The target is a prepilin-type processing-associated H-X9-DG domain-containing protein from Variovorax, or possibly one domain of it. Its site is a largely hydrophobic stretch of beta strands, bordered by polar residues, loops and a charged patch of helix.

Target sequence: MGVELGGRREAIPPCPRGAAAFKSKTVCLESIAGNPAVGILWGLPLNFTRDGANVNFVDGRVQLITFAVSRDQNYQRLKATLAERYGPAHMVETAHVTANSGAVLSSEESTWGGPNVVIALSERSGSIDRSVVIFGYLPLGEKKRRDDARDAKSNASKL

Starting minibinder, 65 residues: MKEVEKLEVTPTSYVTLYRVSDNILEVVAVLNGAESSYKVSEELAREFAENYLKFLRAVDRYERQ

Modelled complex:
Amino acid sequence: MGVELGGRREAIPPCPRGAAAFKSKTVCLESIAGNPAVGILWGLPLNFTRDGANVNFVDGRVQLITFAVSRDQNYQRLKATLAERYGPAHMVETAHVTANSGAVLSSEESTWGGPNVVIALSERSGSIDRSVVIFGYLPLGEKKRRDDARDAKSNASKL
Amino acid sequence: MKEVEKLEVTPTSYVTLYRVSDNILEVVAVLNGAESSYKVSEELAREFAENYLKFLRAVDRYERQ
Repeated sequence: MGVELGGRREAIPPCPRGAAAFKSKTVCLESIAGNPAVGILWGLPLNFTRDGANVNFVDGRVQLITFAVSRDQNYQRLKATLAERYGPAHMVETAHVTANSGAVLSSEESTWGGPNVVIALSERSGSIDRSVVIFGYLPLGEKKRRDDARDAKSNASKL
Repeated sequence: MKEVEKLEVTPTSYVTLYRVSDNILEVVAVLNGAESSYKVSEELAREFAENYLKFLRAVDRYERQ
């Protein structure tokens, strides 16, 4: 994917200024002014659109990467690409969503899991024509708690 | 600060939004009891909370597998 989940924010190269970020062929981070917890990633190989991906950081480490595609044009391509890279989805469920018109539509919800990562692909998320994929570092909260305890112990012994 | 919304998957995995100011929410995200938080614009906070909820649901399904 070009960026390591659980990796340090500083390990991601900053994007070139302005419109050049949109054209980046390698992963780069666009910072949101004054906020170390969020950013935009450009140059991700799985993002078929030219929209940036959202990244969220906890304690300076990548916790979530989220990007969206048009359901009509790209959902099946994204699903196939994830299956090619990661194998068949480990779990597939059908959710039901209600459009603004009141129509009830189905949304395929696919999950891949590993020891440190969960991938969630939602056919319809945020709107009926928007598919979203989420890459999450597992268990960042648990790892953070264990790391904090270890760091506190290490700091107490530092004399 | 005032709680605006709580999106809960289990008693130990949820995301809560608190109002800090007119345009800023604090996001408190909990995964299996481990808490993290940050403050962002309301729009970004709500987008994160929606995505984090989907992430928590995916983790819950995977852990029950």

The binder meets this site mainly through its fourth strand and its helix. Each design is compared with the template, meaning the best design so far. Every structure described here, and every gain, loss or tie, is a computed estimate and not a measurement.

What happens with arginine in place of Glu35 on the binder's strand and serine in place of Ala58 on its helix?

The design comes out far behind in the prediction, with no reliable placement on the target. Glu35 has no lasting contact, while Ala58 grazes target Thr111, Val118 and Ala120. A hydroxyl may suit that mostly nonpolar spot poorly, though the charge reversal could also matter.

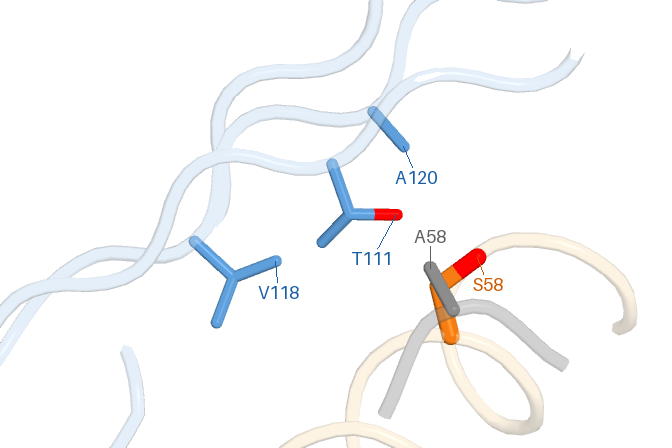
Serine (new, orange) in place of Ala58 (old, gray), with target Thr111, Val118 and Ala120 in blue. Each close-up shows one of several predicted models, with close polar atoms joined by dashes; the discussion ignores those that don't recur across predictions.

How does the strand take alanine in place of Tyr38 and threonine in place of Val40?

In the prediction this pair falls far behind, and its docking is uncertain. Binder Tyr38 rests on target Ala37 and Val38, and binder Val40 brushes target Asn35 and Val38. Both substitutions remove nonpolar surface that probably helps seat the strand.

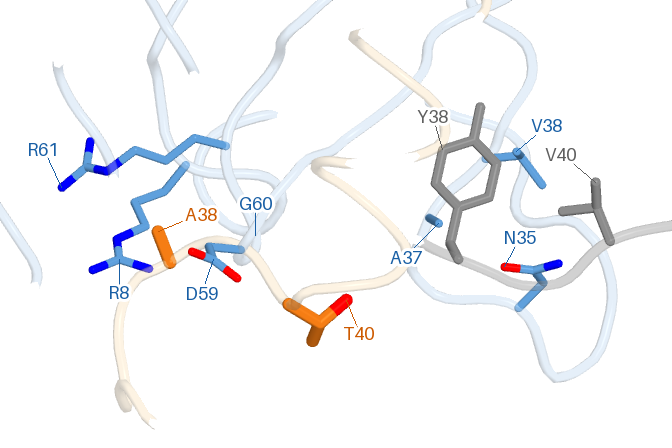
Alanine in place of Tyr38 and threonine in place of Val40, overlaid on the template's pose near target Asn35, Ala37 and Val38.

What about phenylalanine in place of Tyr38, with leucine in place of Tyr62 late in the helix?

This design comes out ahead in the prediction and becomes the template. Phe38 keeps a ring against target Ala37. Where Tyr62 lies on target Gly113, Leu62 meets target Thr111 and Val118, plausibly a better match for a branched hydrophobic side chain. Neither substitution can be credited alone.

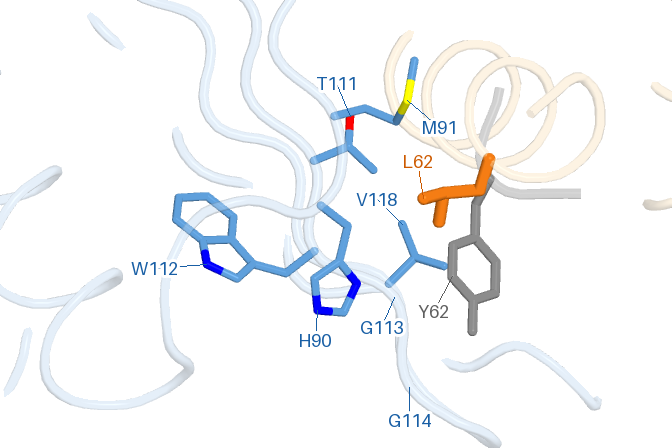
Leucine in place of Tyr62, near target Thr111, Gly113 and Val118.

What follows from phenylalanine in place of Glu47 and arginine in place of Phe48, both in the helix?

The prediction puts the design far behind, without a dependable pose. In the template, Glu47 hydrogen-bonds to target Asn54, and Phe48 covers target Asn56 and Leu64. Removing that polar partner while putting a charge beside a leucine probably mismatches the surface.

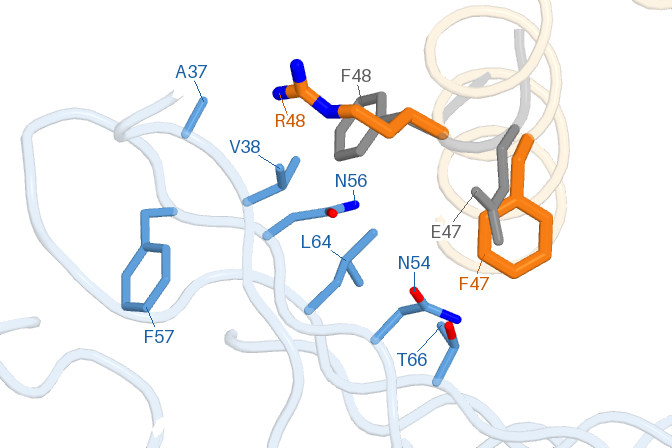
Phenylalanine in place of Glu47 and arginine in place of Phe48, with target Asn54, Asn56 and Leu64.

How do lysine in place of Gly33, in a loop, and tryptophan in place of Asn51, in the helix, fare?

They come out behind in the prediction. Position 33 makes no steady contact either way. Asn51 touches target Thr66, and Trp51 also reaches target Arg130, Val132 and Ile134. However, binder Val40 and Glu47 lose contacts, so the bulky ring may shift the interface.

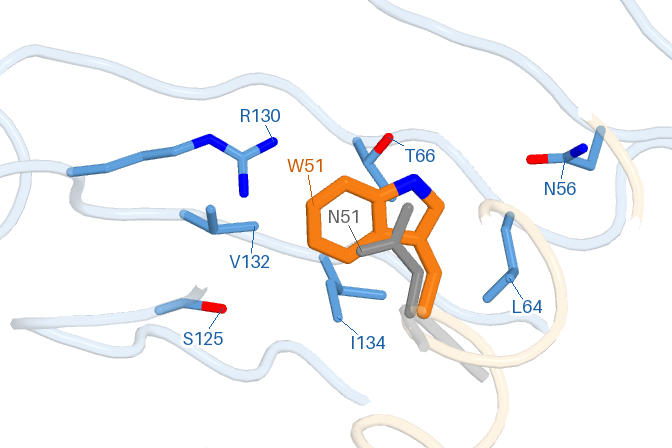
Tryptophan in place of Asn51, among target Thr66, Arg130, Val132 and Ile134.

What does arginine in place of Lys54 do in the helix?

It leaves the design behind in the prediction. Arginine preserves the positive charge, the hydrogen bond to target Ser125 and the contact with target Ile134, and adds packing against that serine. The contacts do not explain the setback.

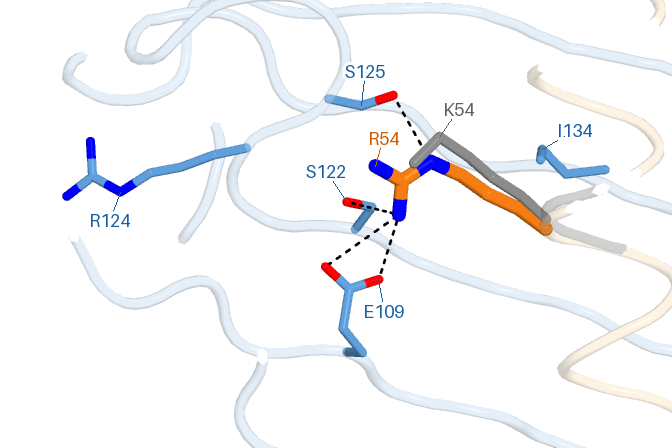
Arginine in place of Lys54, beside target Ser122, Ser125 and Ile134.

And glutamine in place of Lys54, together with lysine in place of Leu62?

The predicted result is again behind the template. Gln54 retains the bond to target Ser125 and adds hydrogen bonds to the backbone of target Ala120 and Val132. Lys62 lies on target Gly113, giving up leucine's hold on target Thr111 and Val118. That lost hydrophobic packing may outweigh the new bonds.

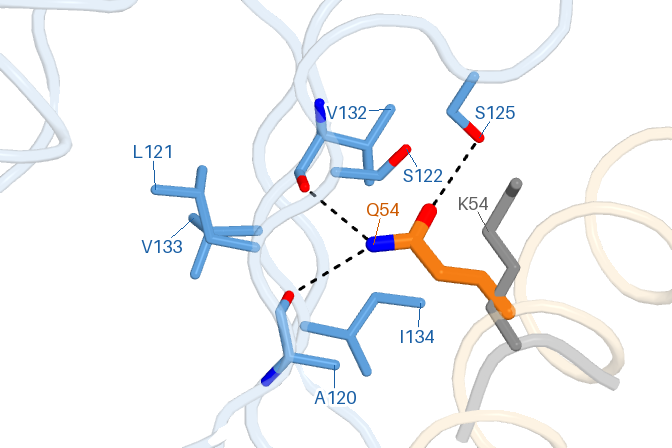
Glutamine in place of Lys54, with target Ala120, Ser125 and Val132.

What if the helix carries valine in place of Phe55 and glutamate in place of Arg61?

The design lands far behind in the prediction and finds no convincing pose. Phe55 spans target Leu64, Val118 and Gly136, a reach valine probably cannot match. Binder Arg61 forms a salt bridge with target Glu93, which glutamate would be expected to repel. Either change could be responsible.

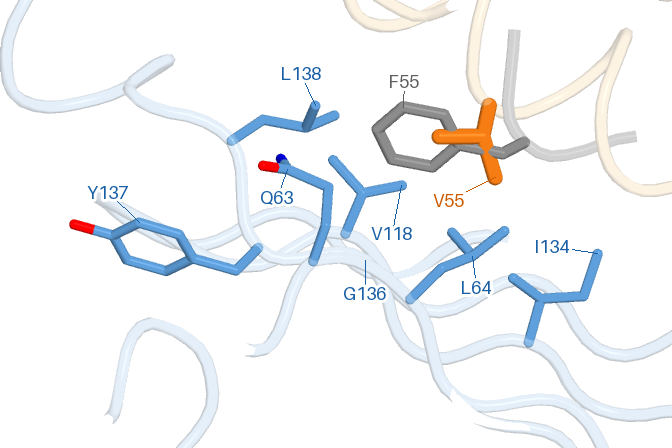
Valine in place of Phe55, near target Leu64, Val118 and Gly136.

Where do glutamate in place of Asn51 and tyrosine in place of Ala58 leave the design?

It is far behind in the prediction, its position on the target unresolved. Asn51 sits against target Thr66, and Ala58 against target Thr111. Glutamate brings a charge near hydrophobic strand residues, and tyrosine may be too large for the space alanine occupies.

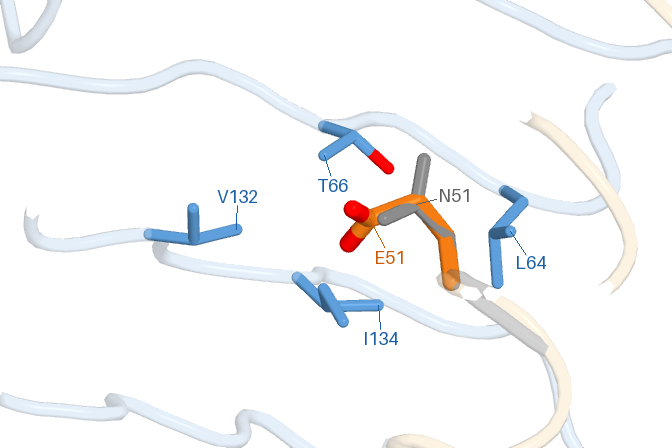
Glutamate in place of Asn51, overlaid on the template's pose near target Thr66, Val132 and Ile134.

What comes of glutamate in place of Ser36 and methionine in place of Val40 on the strand?

This pair comes out behind in the prediction. Glu36 touches target Val58 as serine does, but sets a charge against a nonpolar side chain. Met40 only skims target Val38, where valine sits closely. Binder Leu31, Phe48 and Phe55 also lose hydrophobic contacts, suggesting a looser fit overall.

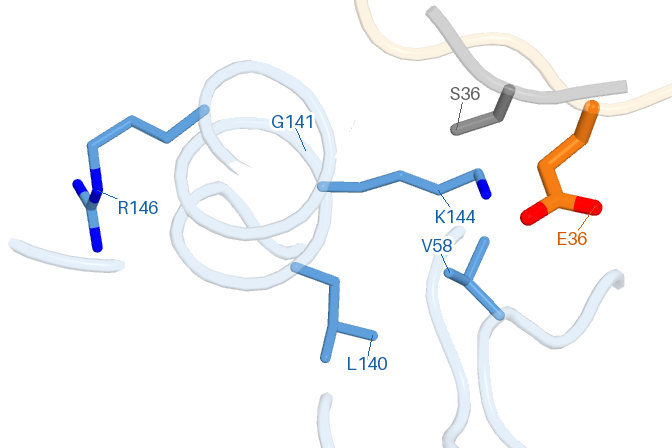
Glutamate in place of Ser36, with target Val58, Leu140 and Lys144.

How about tyrosine in place of Ser36 and leucine in place of Asn51?

The prediction places this design ahead, and both substitutions enter the template. Tyr36 offers target Val58 a ring instead of a small polar group. Leu51 keeps the contact with target Thr66 and extends to target Val132 and Ile134. Together they probably bury more nonpolar surface, although binder Glu47 loses its bond to target Asn54.

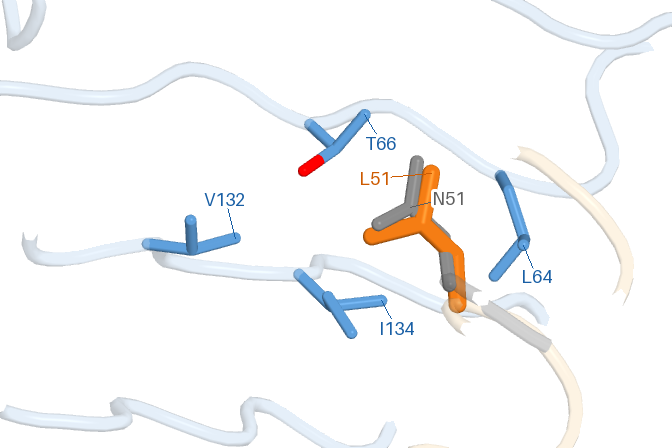
Leucine in place of Asn51, among target Leu64, Thr66, Val132 and Ile134.

What is the effect of aspartate in place of Glu63, near the end of the helix?

It comes out ahead in the prediction and is carried forward. Glu63 has no stable partner on the target, whereas Asp63 forms a salt bridge with target Arg145. The shorter side chain seems to position its charge well enough to offset the nearby negative charge of target Glu142.

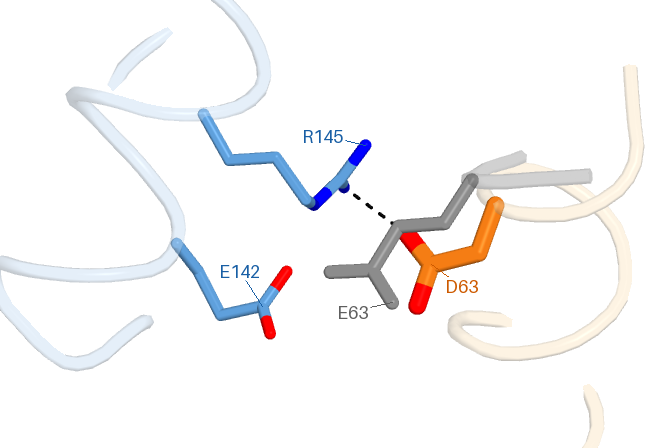
Aspartate in place of Glu63, with target Glu142 and Arg145.

How does the helix respond to arginine in place of Val59?

The design drops far behind in the prediction, and no trustworthy complex emerges. Val59 nestles against target Val118. A long, charged side chain is probably hard to accommodate in that hydrophobic contact.

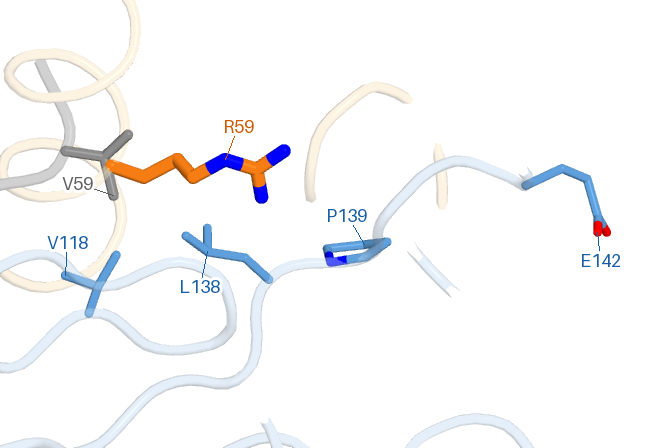
Arginine in place of Val59, near target Val118, Leu138 and Pro139.

What does isoleucine in place of Phe38 do on the strand?

In the prediction it comes out far behind. Isoleucine still touches target Ala37 and Asn56, but binder Val40 parts from target Val38, and binder Phe48 from target Val55 and Asn56. The flat ring may support neighboring contacts in a way that a branched side chain cannot.

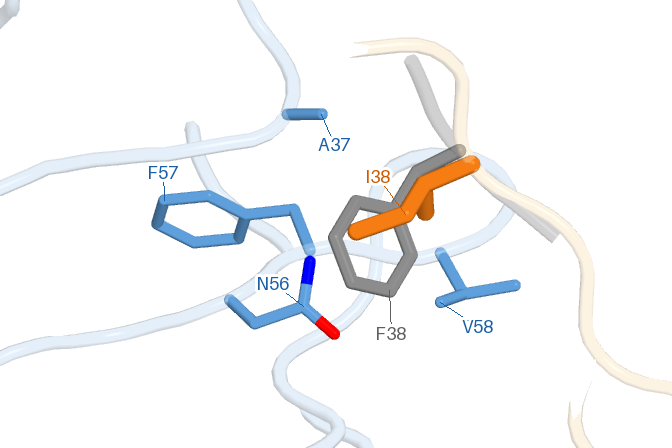
Isoleucine in place of Phe38, beside target Ala37, Asn56 and Val58.

What happens with glutamine in place of Tyr36 and methionine in place of Phe55?

The prediction has this design far behind. Gln36 stays on target Val58 and hydrogen-bonds to target Gln63, but lacks tyrosine's contact with target Pro139. Met55 keeps target Leu64, Val118 and Gly136 while losing target Ile134. The broad faces of one or both rings appear hard to replace with flexible chains.

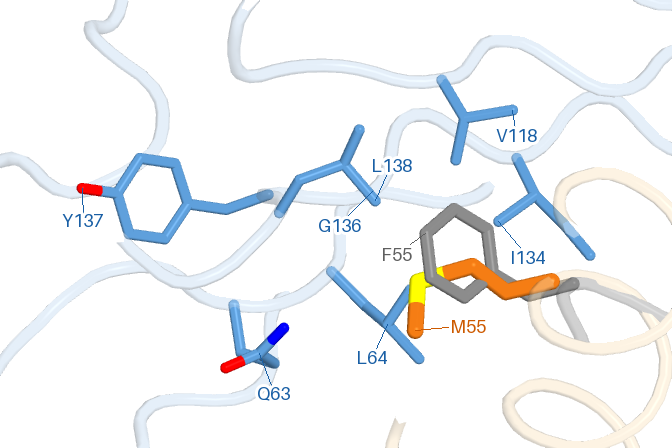
Methionine in place of Phe55, among target Leu64, Val118, Ile134 and Gly136.

How do tyrosine in place of Phe48 and methionine in place of Lys54 compare with the template?

They come out about level in the prediction and are not kept. Tyr48 holds target Val38 and Asn56 but loses target Val55. Met54 trades lysine's contact with target Ser125 for target Ala120, Leu121, Ser122, Val132 and Ile134, while binder Leu51 loses that same isoleucine. Gains and losses may cancel.

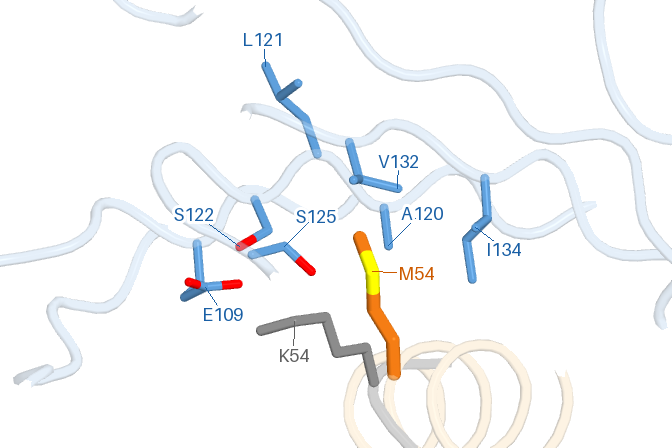
Methionine in place of Lys54, with target Ala120, Ser122, Val132 and Ile134.

What about tyrosine in place of Phe38, paired with alanine in place of Leu51?

This design falls behind in the prediction. Tyr38 retains the ring's contacts and adds target Val38. Ala51 still meets target Thr66 but no longer reaches target Ile134, which binder Phe55 also loses. Uncovering that isoleucine is a plausible cost, though the substitutions are not tested separately.

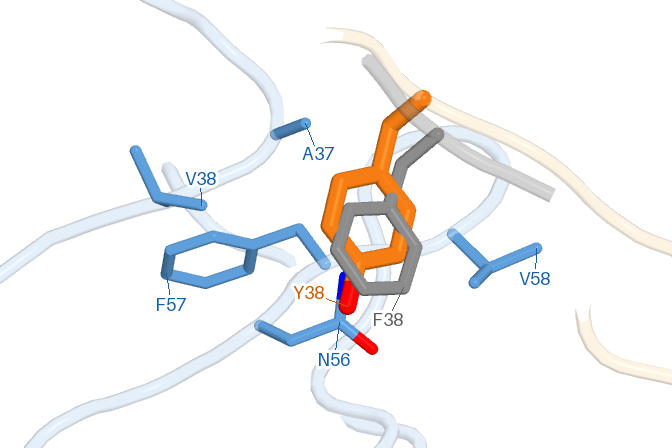
Tyrosine in place of Phe38, near target Ala37, Val38 and Asn56.

Where does isoleucine in place of Leu51 stand?

It is roughly even in the prediction, so the template keeps leucine. Both side chains cover target Thr66 and Ile134, and isoleucine also touches target Leu64. Size and hydrophobicity seem to matter more here than the point of branching.

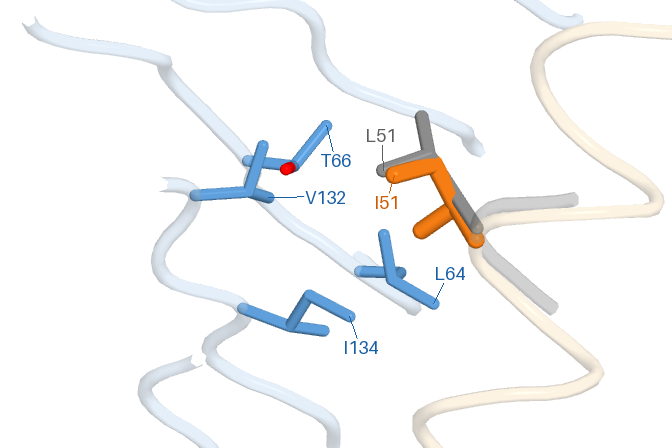
Isoleucine in place of Leu51, beside target Leu64, Thr66 and Ile134.

What results from isoleucine in place of Phe38 combined with leucine in place of Ala58?

The design comes out far behind in the prediction and docks differently. Ile38 meets target Val58 instead of target Ala37 and Asn56, while Leu58 meets target His90 and Met91 instead of target Thr111. Leucine may crowd the helix out of position, but Ile38 alone already brings a large setback.

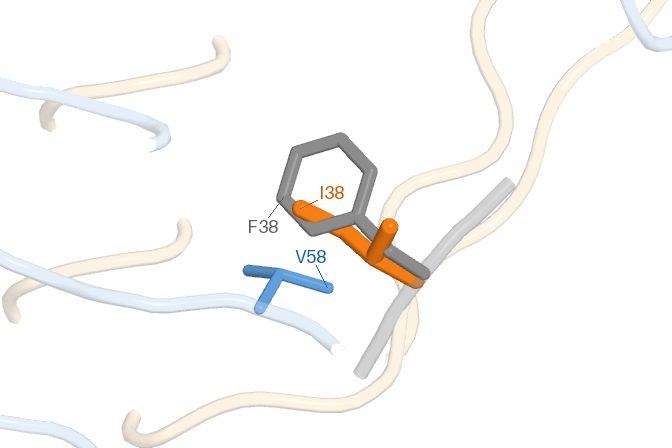
Isoleucine in place of Phe38 near target Val58, with the template overlaid on the new pose.

Which design stands highest overall?

It is the one with tyrosine in place of Ser36, phenylalanine in place of Tyr38, leucine in place of Asn51, leucine in place of Tyr62 and aspartate in place of Glu63. It comes out far ahead of the start in the prediction, with a confidently modelled interface.

Its sequence: MKEVEKLEVTPTSYVTLYRVSDNILEVVAVLNGAEYSFKVSEELAREFAELYLKFLRAVDRLDRQ

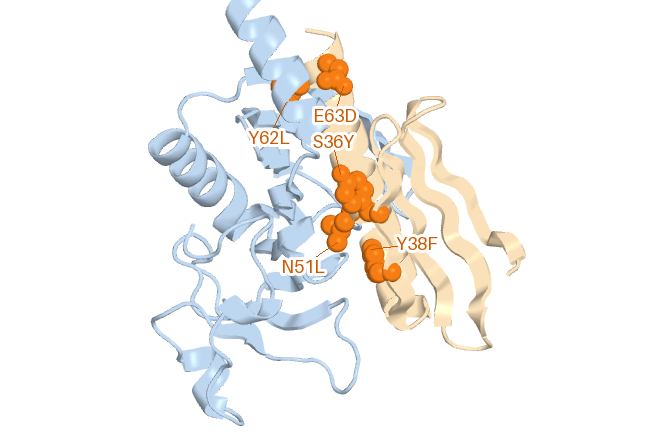
The whole final complex, with the target pale blue, the binder pale orange and the side chains that differ from the start as orange spheres.

What does this target want from a binder?

The predictions favor a well-fitted hydrophobic face with charges at its edge. On the binder's strand, that means aromatic rings at position 36, over target Val58 and Pro139, and at position 38, over target Ala37 and Asn56, with valine at 40. On the helix, they favor a ring at 48, leucine or isoleucine at 51, and phenylalanine at 55 across target Leu64, Val118 and Ile134. Binder Ala58, Val59 and Leu62 supply compact nonpolar cover for target Thr111 and Val118. At the edge, binder Arg61 pairs with target Glu93, and binder Asp63 with target Arg145.

The clearest things to avoid, each tested alone, are isoleucine at binder position 38 and arginine at 59 or, less severely, at 54. Paired substitutions give more tentative warnings against charges at 36, 48, 51 and 62, against losing the ring at 55, and against enlarging Ala58. Added contacts alone do not put a design ahead: the predictions favor side chains that fit their own patch while leaving their neighbors well seated.